The starting design is an 84-residue minibinder set against a phage tail assembly protein from Zoogloea.

Target: MTATTNTTAGKAGSLTTVELDHPITRGETEIRSVQIRKPKAGDLRGVSLSDLFDMKADTVMAVLPRVSTPTLAPHEINQLEVADLFKFSVRLVAVLLPAEAQQEVTQLGLN

Starting binder: SSLLSLLSPRQLLAFFRAIRRFFRKHPEEFGEDIRRDILVGLADHVYMKAKATPSREAEEVLAELEEEAKEDETVARRLRRYLN

A model of the two together, with the target as the first chain:
């Protein structure tokens, strides 16, 4: 049985979702939350894994448009509040780890 | 600039420990050189943060880091050289 039906709620969405303190405005709509998927090799092109685990701001900002849903534009990323960028950095590192380690790392971003 | 600068010494040590525990449990997920670079970088962050913000907590974190680094020669060597 496939799990491709709509309304995939639950823990996986919570672990991959960043809730923005400062929503991004796009015309008459707002982006209030962004999903971050696990990067594939192409998403890490030109990116050092050690810089990513160091949460280097430039590195995080370079990877975000490649793995975010909705896709964030560079100008939107450049205007993020630091607290929101930090949430993205924590989530990005977390999705590189197995599920049990993801929870531990994500707790750092929530505390 | 590293966003890890937003974390306290204790939070940074917790992050270092979480990543080290993951690498020990799953050494096949990342190459040895990459794991070393990541852990050394995180240890550097713990050290620098604790030194920059003196407190009883920071001193405890430094003692814990130094003791734990003895179990990892690469991290221990980096910390000794970084104290320049």
């Amino acid at each position: 049985m496939t799990a491709t039906t709509n309304t995939t709620a639950g823990k996986a969405g919570s672990l991959t979702t960043v809730e923005l303190d400062h929503p991004i405005t796009r015309g008459e709509t707002e982006i209030r939350s962004v999903q971050i998927r696990k990067p594939k090799a192409g998403d890490l092109r030109g990116v050092s894994l050690s810089d990513l685990f160091d949460m280097k701001a430039d590195t995080v900002m370079a990877v975000l448009p490649r793995v975010s849903t909705p896709t964030l534009a560079p100008h939107e990323i450049n205007q993020l509040e630091v607290a929101d960028l930090f949430k993205f950095s924590v989530r990005l590192v977390a999705v590189l780890l197995p599920a049990e380690a993801q929870q531990e790392v994500t707790q750092l971003g929530l505390n | 600039s590293s966003l890890l600068s937003l974390l306290s010494p204790r939070q940074l040590l917790a992050f270092f420990r979480a990543i080290r525990r993951f690498f020990r449990k799953h050494p096949e997920e990342f190459g040895e050189d990459i794991r070393r670079d990541i852990l050394v970088g995180l240890a550097d962050h713990v050290y620098m943060k604790a030194k920059a913000t003196p407190s009883r907590e920071a001193e405890e974190v430094l003692a814990e880091l130094e003791e734990e680094a003895k179990e990892d020669e690469t991290v221990a060597r980096r910390l000794r050289r970084y104290l320049n």

The binder's N-terminal loop makes backbone hydrogen bonds with target Met55 and Ala57, laying its leucines around Met55 and Phe86. From helix 1, Phe15, Ile19 and Phe22 cover a hydrophobic target surface that includes Val93 and Leu97, while Arg21 pairs with target Glu104. Binder Phe30 and helix 2 rest along the target's stretch from Leu49 to Asp54.

All structures and binding effects here are computed, not measured. Each design is built from, and compared with, the best one so far, its parent.

## Design 1: Ala18Ile and Phe30Tyr

Applied to the starting binder, Ala18Ile with Phe30Tyr is predicted to favor binding. In helix 1, isoleucine keeps alanine's contact with target Glu104 and also reaches Val105. The loop tyrosine stays against target Leu49, gives up Phe53 and hydrogen-bonds to the backbone of Leu96. Either the added packing or the hydroxyl could be responsible, and both mutations carry forward.

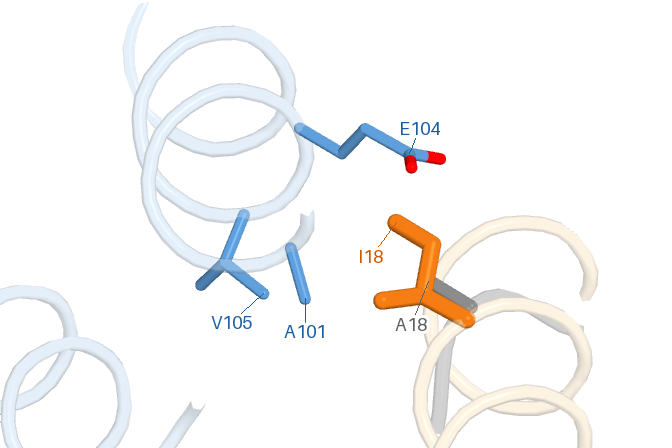
Ala18Ile beside target Ala101, Glu104 and Val105, with the old side chain gray, the new one orange and target residues blue. These views use one predicted model apiece and draw its polar contacts as dashes; the text counts only contacts that most of the models share.

## Design 2: Leu6Gln and Asn84Gln

Leu6Gln and Asn84Gln leave predicted binding as it is, so the parent stays. Glutamine lies against target Phe86 as leucine does, suggesting this loop position tolerates a polar tip. Binder residue 84, at the C-terminus, has no lasting contact either way. Binder His45 loses its packing and hydrogen bond with target Asp54, at no evident cost.

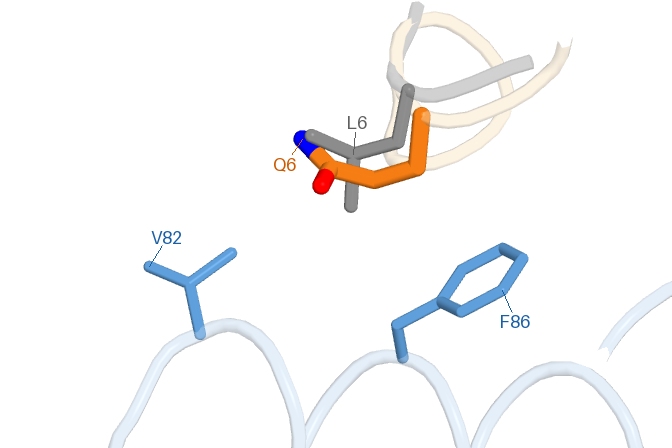
Leu6Gln near target Val82 and Phe86.

## Design 3: Ser2Asn and Ile19Leu

Against the parent, the Ser2Asn and Ile19Leu variant is expected to bind more weakly. Binder Ser2 hydrogen-bonds to the backbone of target Asp54, whereas asparagine only grazes that region. Leucine in helix 1 keeps isoleucine's partners, target Phe53 and Leu97, so the missing hydrogen bond is the likelier cause.

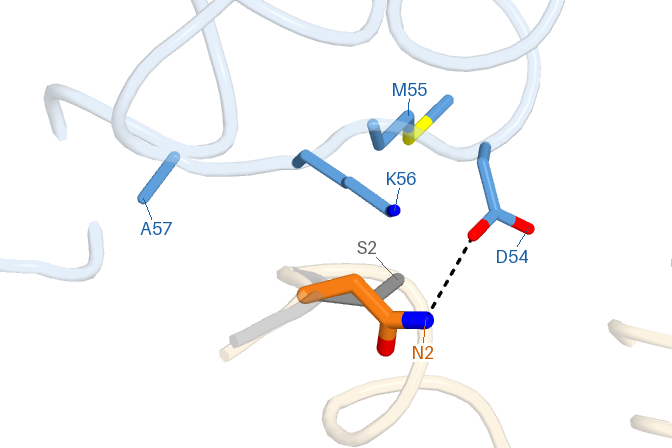
Ser2Asn alongside target Asp54, Met55, Lys56 and Ala57.

## Design 4: Leu3Ile and Leu4Trp

Introducing Leu3Ile and Leu4Trp strongly disfavors modelled binding. Binder Ile3 keeps the backbone bond to target Met55, but its packing shifts from Ala57 to Met55 and Ser89. Binder Trp4 retains target Asp54 and Met55 and adds a hydrogen bond to the Asp54 backbone, while binder His45 lets go of Asp54. The contacts hardly explain so large a drop; perhaps branching or bulk strains the loop.

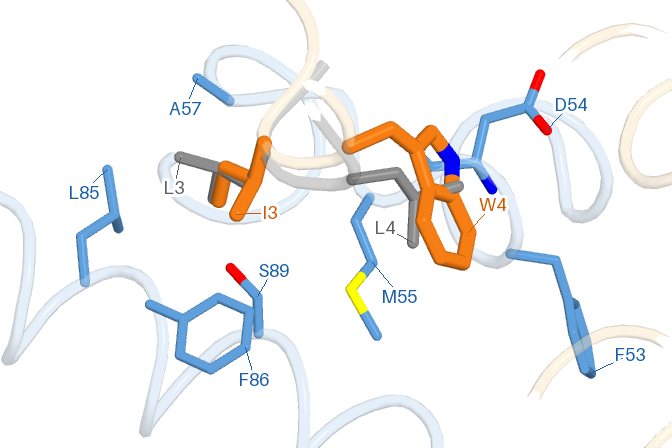
Leu3Ile and Leu4Trp among target Asp54, Met55, Ala57, Leu85, Phe86 and Ser89.

## Design 5: Gln11Trp and Ala14Tyr

Gln11Trp and Ala14Tyr, both in helix 1, leave computed binding about the same. Tryptophan extends glutamine's contact with target Leu108 to Gln107 and Asn111. Where alanine only skims target Leu108, tyrosine leans on it and hydrogen-bonds to the Glu104 backbone. Covering more of this surface apparently earns little, and neither mutation is kept.

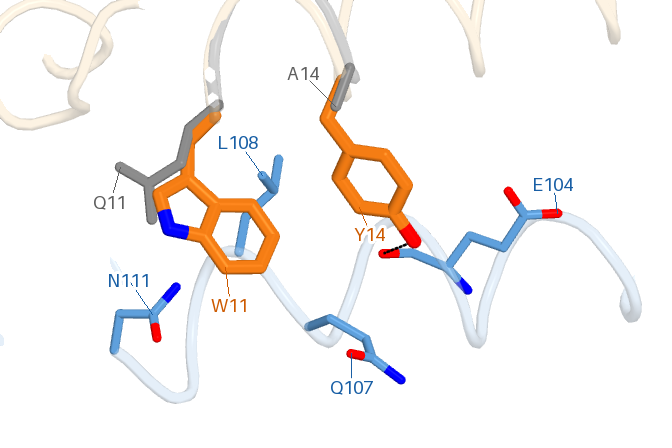
Gln11Trp and Ala14Tyr facing target Glu104, Gln107, Leu108 and Asn111.

## Design 6: Ser1Gln and Phe15Trp

The Ser1Gln and Phe15Trp variant is predicted to bind much like the parent, which stays. Binder residue 1 bonds to target Ala57 through its backbone, which glutamine supplies equally well. The tryptophan keeps target Met55, Val93 and Val105 and trades Leu108 for Val90 and Leu110, so this hydrophobic patch seems to accept either ring.

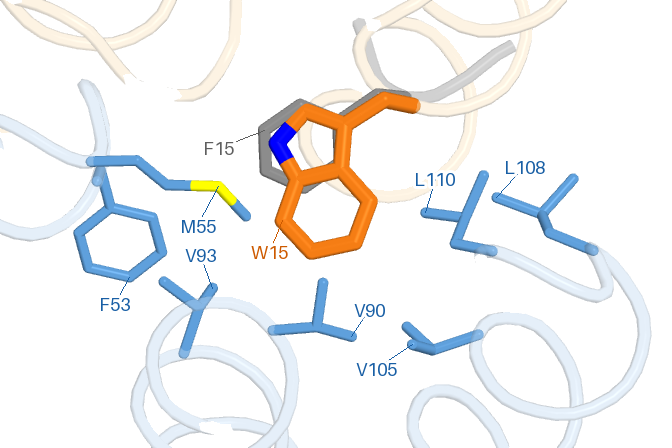
Phe15Trp amid target Met55, Val90, Val93, Val105, Leu108 and Leu110.

## Design 7: Arg21Asp and His45Tyr

Applied to the parent, Arg21Asp with His45Tyr disfavors predicted binding. Aspartate removes the salt bridge from helix 1 to target Glu104, presenting a like charge instead. In helix 2, tyrosine loses histidine's hydrogen bond to target Asp54 and scarcely meets it. Since design 2 sheds that bond harmlessly, the salt bridge is the stronger suspect.

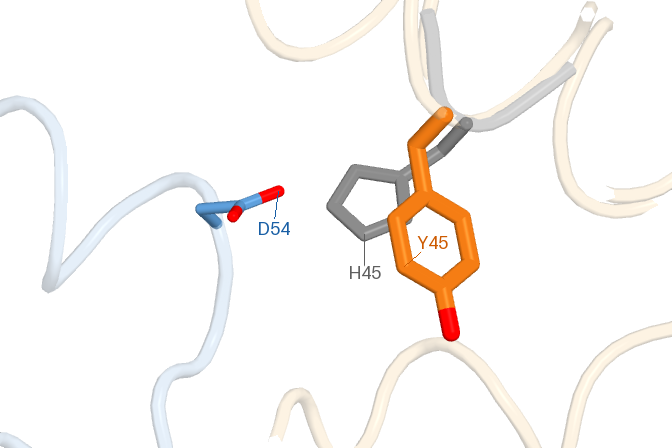
His45Tyr beside target Asp54.

## Design 8: Arg21Leu and His45Tyr

Arg21Leu paired with His45Tyr weakens modelled binding. Neither new side chain holds on to the target, so their links to Glu104 and Asp54 are gone. Leucine is uncharged, which suggests that repulsion alone does not explain design 7, although the shared tyrosine could contribute to both results.

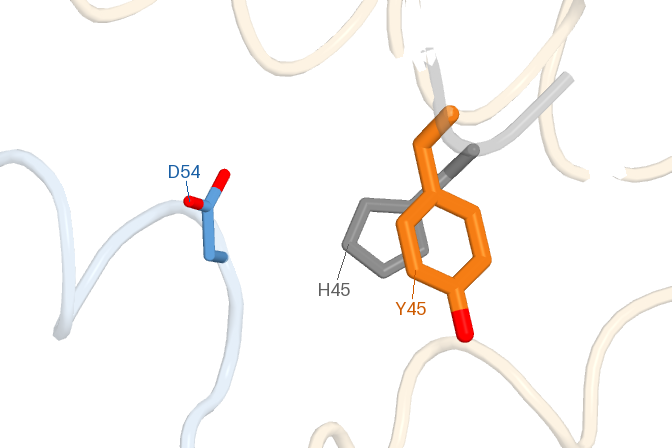
His45Tyr in this design, with target Asp54.

## Design 9: Leu4Phe and His26Tyr

With Leu4Phe and His26Tyr, the variant is expected to bind less tightly than the parent. Phenylalanine meets target Asp54 and Met55 just as leucine does. In the loop after helix 1, tyrosine settles against target Pro98, which histidine only brushes. These contacts do not account for the decline.

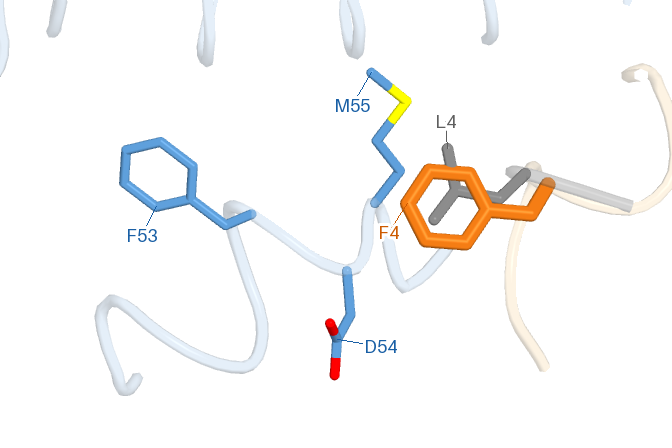
Leu4Phe next to target Phe53, Asp54 and Met55.

## Design 10: Leu7Phe and Leu42Phe

Adding Leu7Phe and Leu42Phe is computed to be binding-neutral, and the parent stands. Binder Phe7 keeps target Phe86 and spreads to Met55, Leu108 and Gly109, while residue 42 in helix 2 remains at the fringe of target Phe53. Other binder residues gain contacts, but Phe15 loses target Met55, so the packing may be more redistributed than improved.

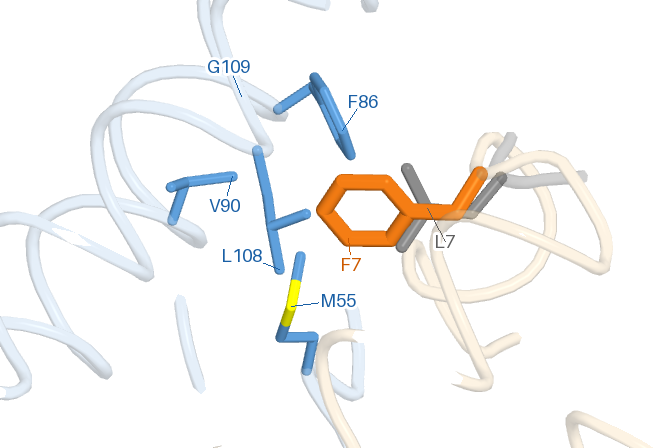
Leu7Phe with target Met55, Phe86, Val90, Leu108 and Gly109.

## Design 11: Leu6Ala and Lys25Tyr

Leu6Ala and Lys25Tyr weaken predicted binding. Alanine gives up most of leucine's contact with target Phe86, and in helix 1 tyrosine loses only lysine's faint touch on target Glu100. Given that glutamine is tolerated, binder position 6 probably needs enough length to cover the target's ring.

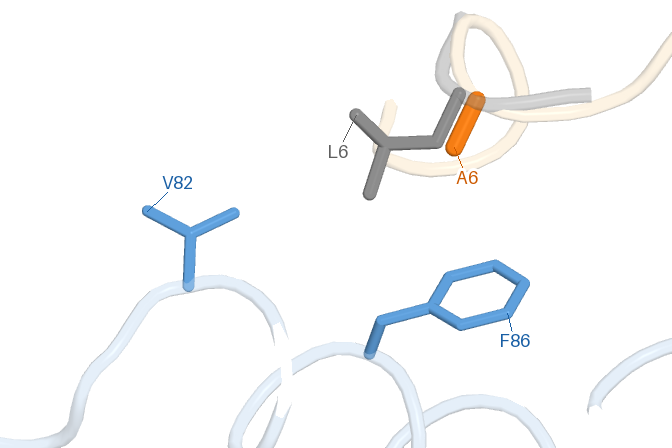
Leu6Ala opposite target Val82 and Phe86.

## Design 12: Tyr30Leu and Ile38Lys

The Tyr30Leu and Ile38Lys variant is predicted to bind far more weakly than the parent. Leucine loses both of tyrosine's target partners, Leu49 and the Leu96 backbone. The helix 2 lysine hydrogen-bonds to target Ser50 and forms a salt bridge with Asp54, but abandons Phe53, and binder His45 parts from Asp54. The new polar links seem poor compensation for the lost hydrophobic cover, though either mutation could dominate.

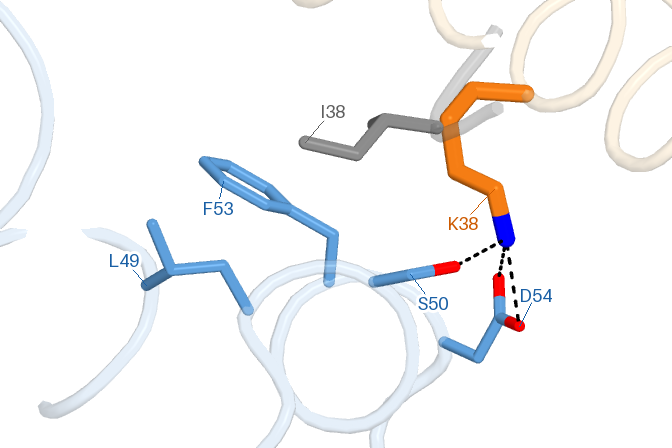
Ile38Lys facing target Leu49, Ser50, Phe53 and Asp54.

## Design 13: Gln11Tyr and Ile38Leu

Placed in the parent, Gln11Tyr and Ile38Leu strongly disfavor computed binding. Tyrosine keeps target Leu108 and adds Asn111. Leucine holds target Phe53 but loses Ser50, and binder Ile19 also slips off Phe53. Since design 5 tolerates an aromatic at binder position 11, the likelier explanation is that position 38 depends on isoleucine's shape.

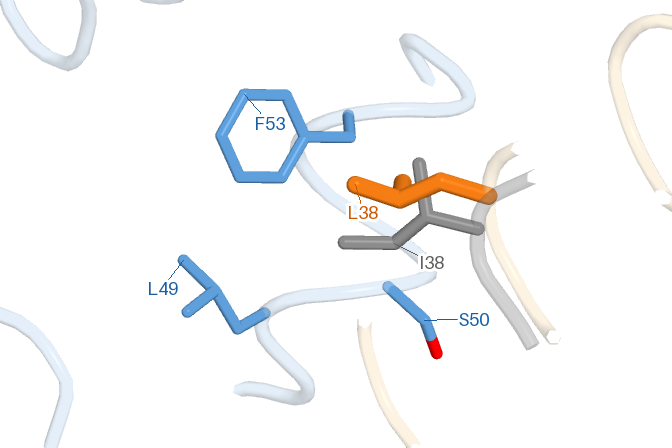
Ile38Leu beside target Leu49, Ser50 and Phe53.

## Design 14: Ile18Arg and Arg21Tyr

Ile18Arg with Arg21Tyr weakens binding in the model. The salt bridge to target Glu104 moves one helical turn to binder Arg18, while the tyrosine finds no stable partner. Isoleucine's contact with target Val105 disappears, suggesting that one arginine cannot replace a separate hydrophobic contact and charge pair.

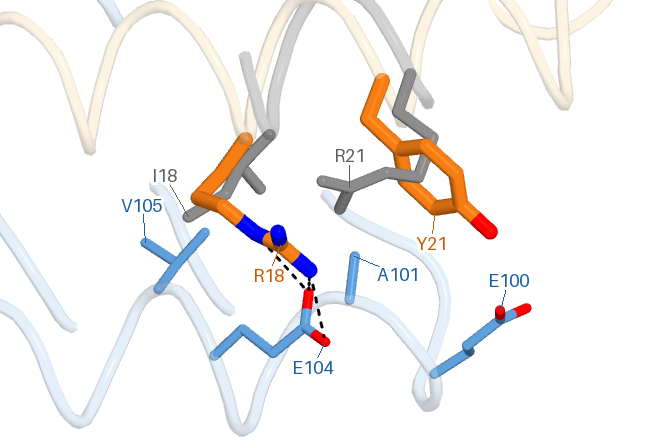
Ile18Arg and Arg21Tyr along target Glu100, Ala101, Glu104 and Val105.

## Design 15: Phe22Ala and Asp37Glu

Compared with the parent, the Phe22Ala and Asp37Glu variant is expected to bind more tightly. Alanine largely vacates phenylalanine's place against target Leu97 and Pro98. In helix 2, the longer glutamate packs against and hydrogen-bonds to target Ser50, which aspartate hardly reaches.

Binder Phe23 now meets target Phe53, binder His26 meets Pro98, and binder Glu29 forms a salt bridge with target Lys38, although binder His45 releases Asp54. Removing the ring may let its neighbors settle closer, but that effect cannot be separated from the glutamate's. This design becomes the parent.

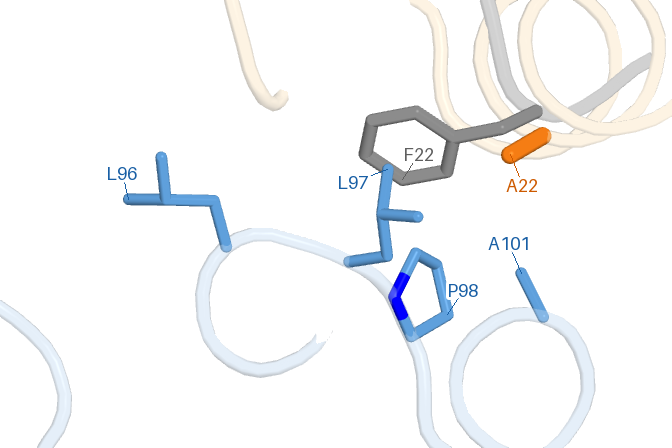
Phe22Ala near target Leu96, Leu97, Pro98 and Ala101.

## Design 16: Glu29Tyr and His45Arg

On the new parent, Glu29Tyr with His45Arg is neutral for predicted binding. The loop tyrosine exchanges the salt bridge to target Lys38 for packing against Leu97 and Pro98, while arginine turns histidine's marginal contact with target Asp54 into a salt bridge. Gains and losses may cancel, and neither mutation is retained.

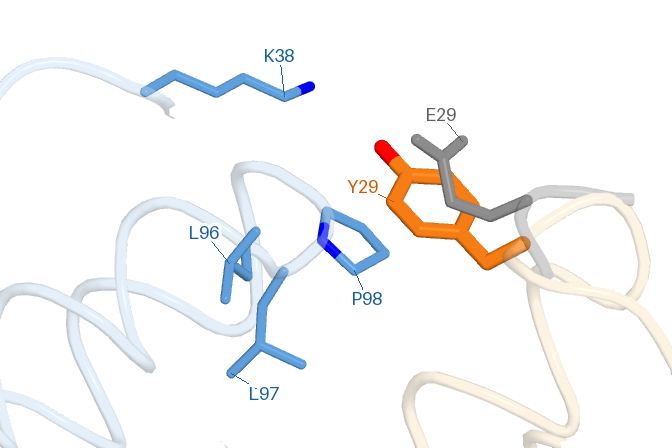
Glu29Tyr with target Lys38, Leu96, Leu97 and Pro98.

## Design 17: Ile19Val and Glu29Tyr

Ile19Val and Glu29Tyr leave modelled binding essentially unchanged, so the parent stays. Valine, smaller but similarly branched, still reaches target Phe53 and Leu97. The tyrosine repeats its exchange, and binder Phe23 shifts from target Phe53 to Leu97. This region seems to allow some repacking.

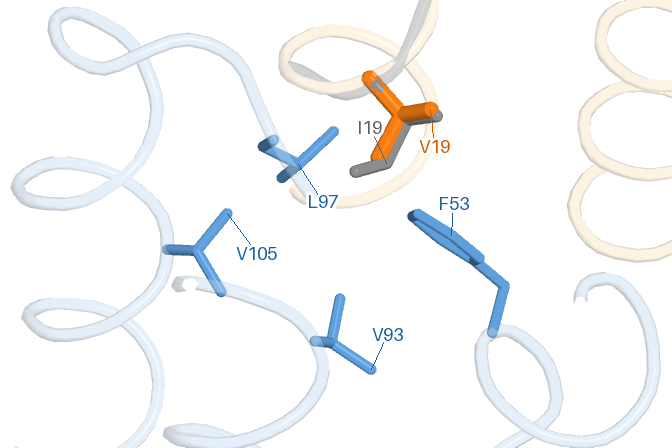
Ile19Val among target Phe53, Val93, Leu97 and Val105.

## The resulting binder and what the target wants

The best overall is design 15, which carries Ala18Ile, Phe22Ala, Phe30Tyr and Asp37Glu. Its interface is modelled with confidence, and its predicted binding is far better than the starting design's.

Final binder: SSLLSLLSPRQLLAFFRIIRRAFRKHPEEYGEDIRREILVGLADHVYMKAKATPSREAEEVLAELEEEAKEDETVARRLRRYLN

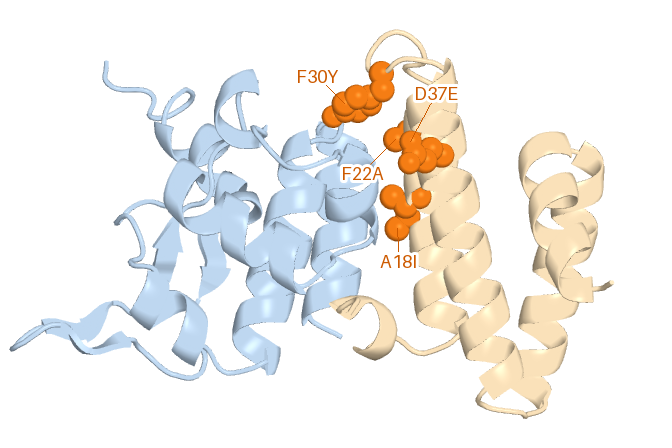
The final complex, with the target pale blue, the binder pale orange and side chains that differ from the start as orange spheres.

The predictions favor a binder whose N-terminal backbone pairs with target Met55 and Ala57, with a hydrogen-bonding serine at position 2, leucines at 3 and 4, and side chains at 6 and 7 long enough to cover target Phe86. Along helix 1 they favor an aromatic at 15, branched hydrophobic residues at 18 and 19, and arginine at 21 facing target Glu104. Farther on, they prefer tyrosine at 30 for target Leu49 and the Leu96 backbone, isoleucine at 38 over target Ser50 and Phe53, and alanine at 22 combined with glutamate at 37.

Because the mutations come in pairs, individual blame remains an inference. Still, the predictions argue against replacing binder Ile38 or Arg21, putting an aromatic at position 4, or trimming position 6 to alanine. Larger aromatics around target Leu108 add contacts without improving predicted binding.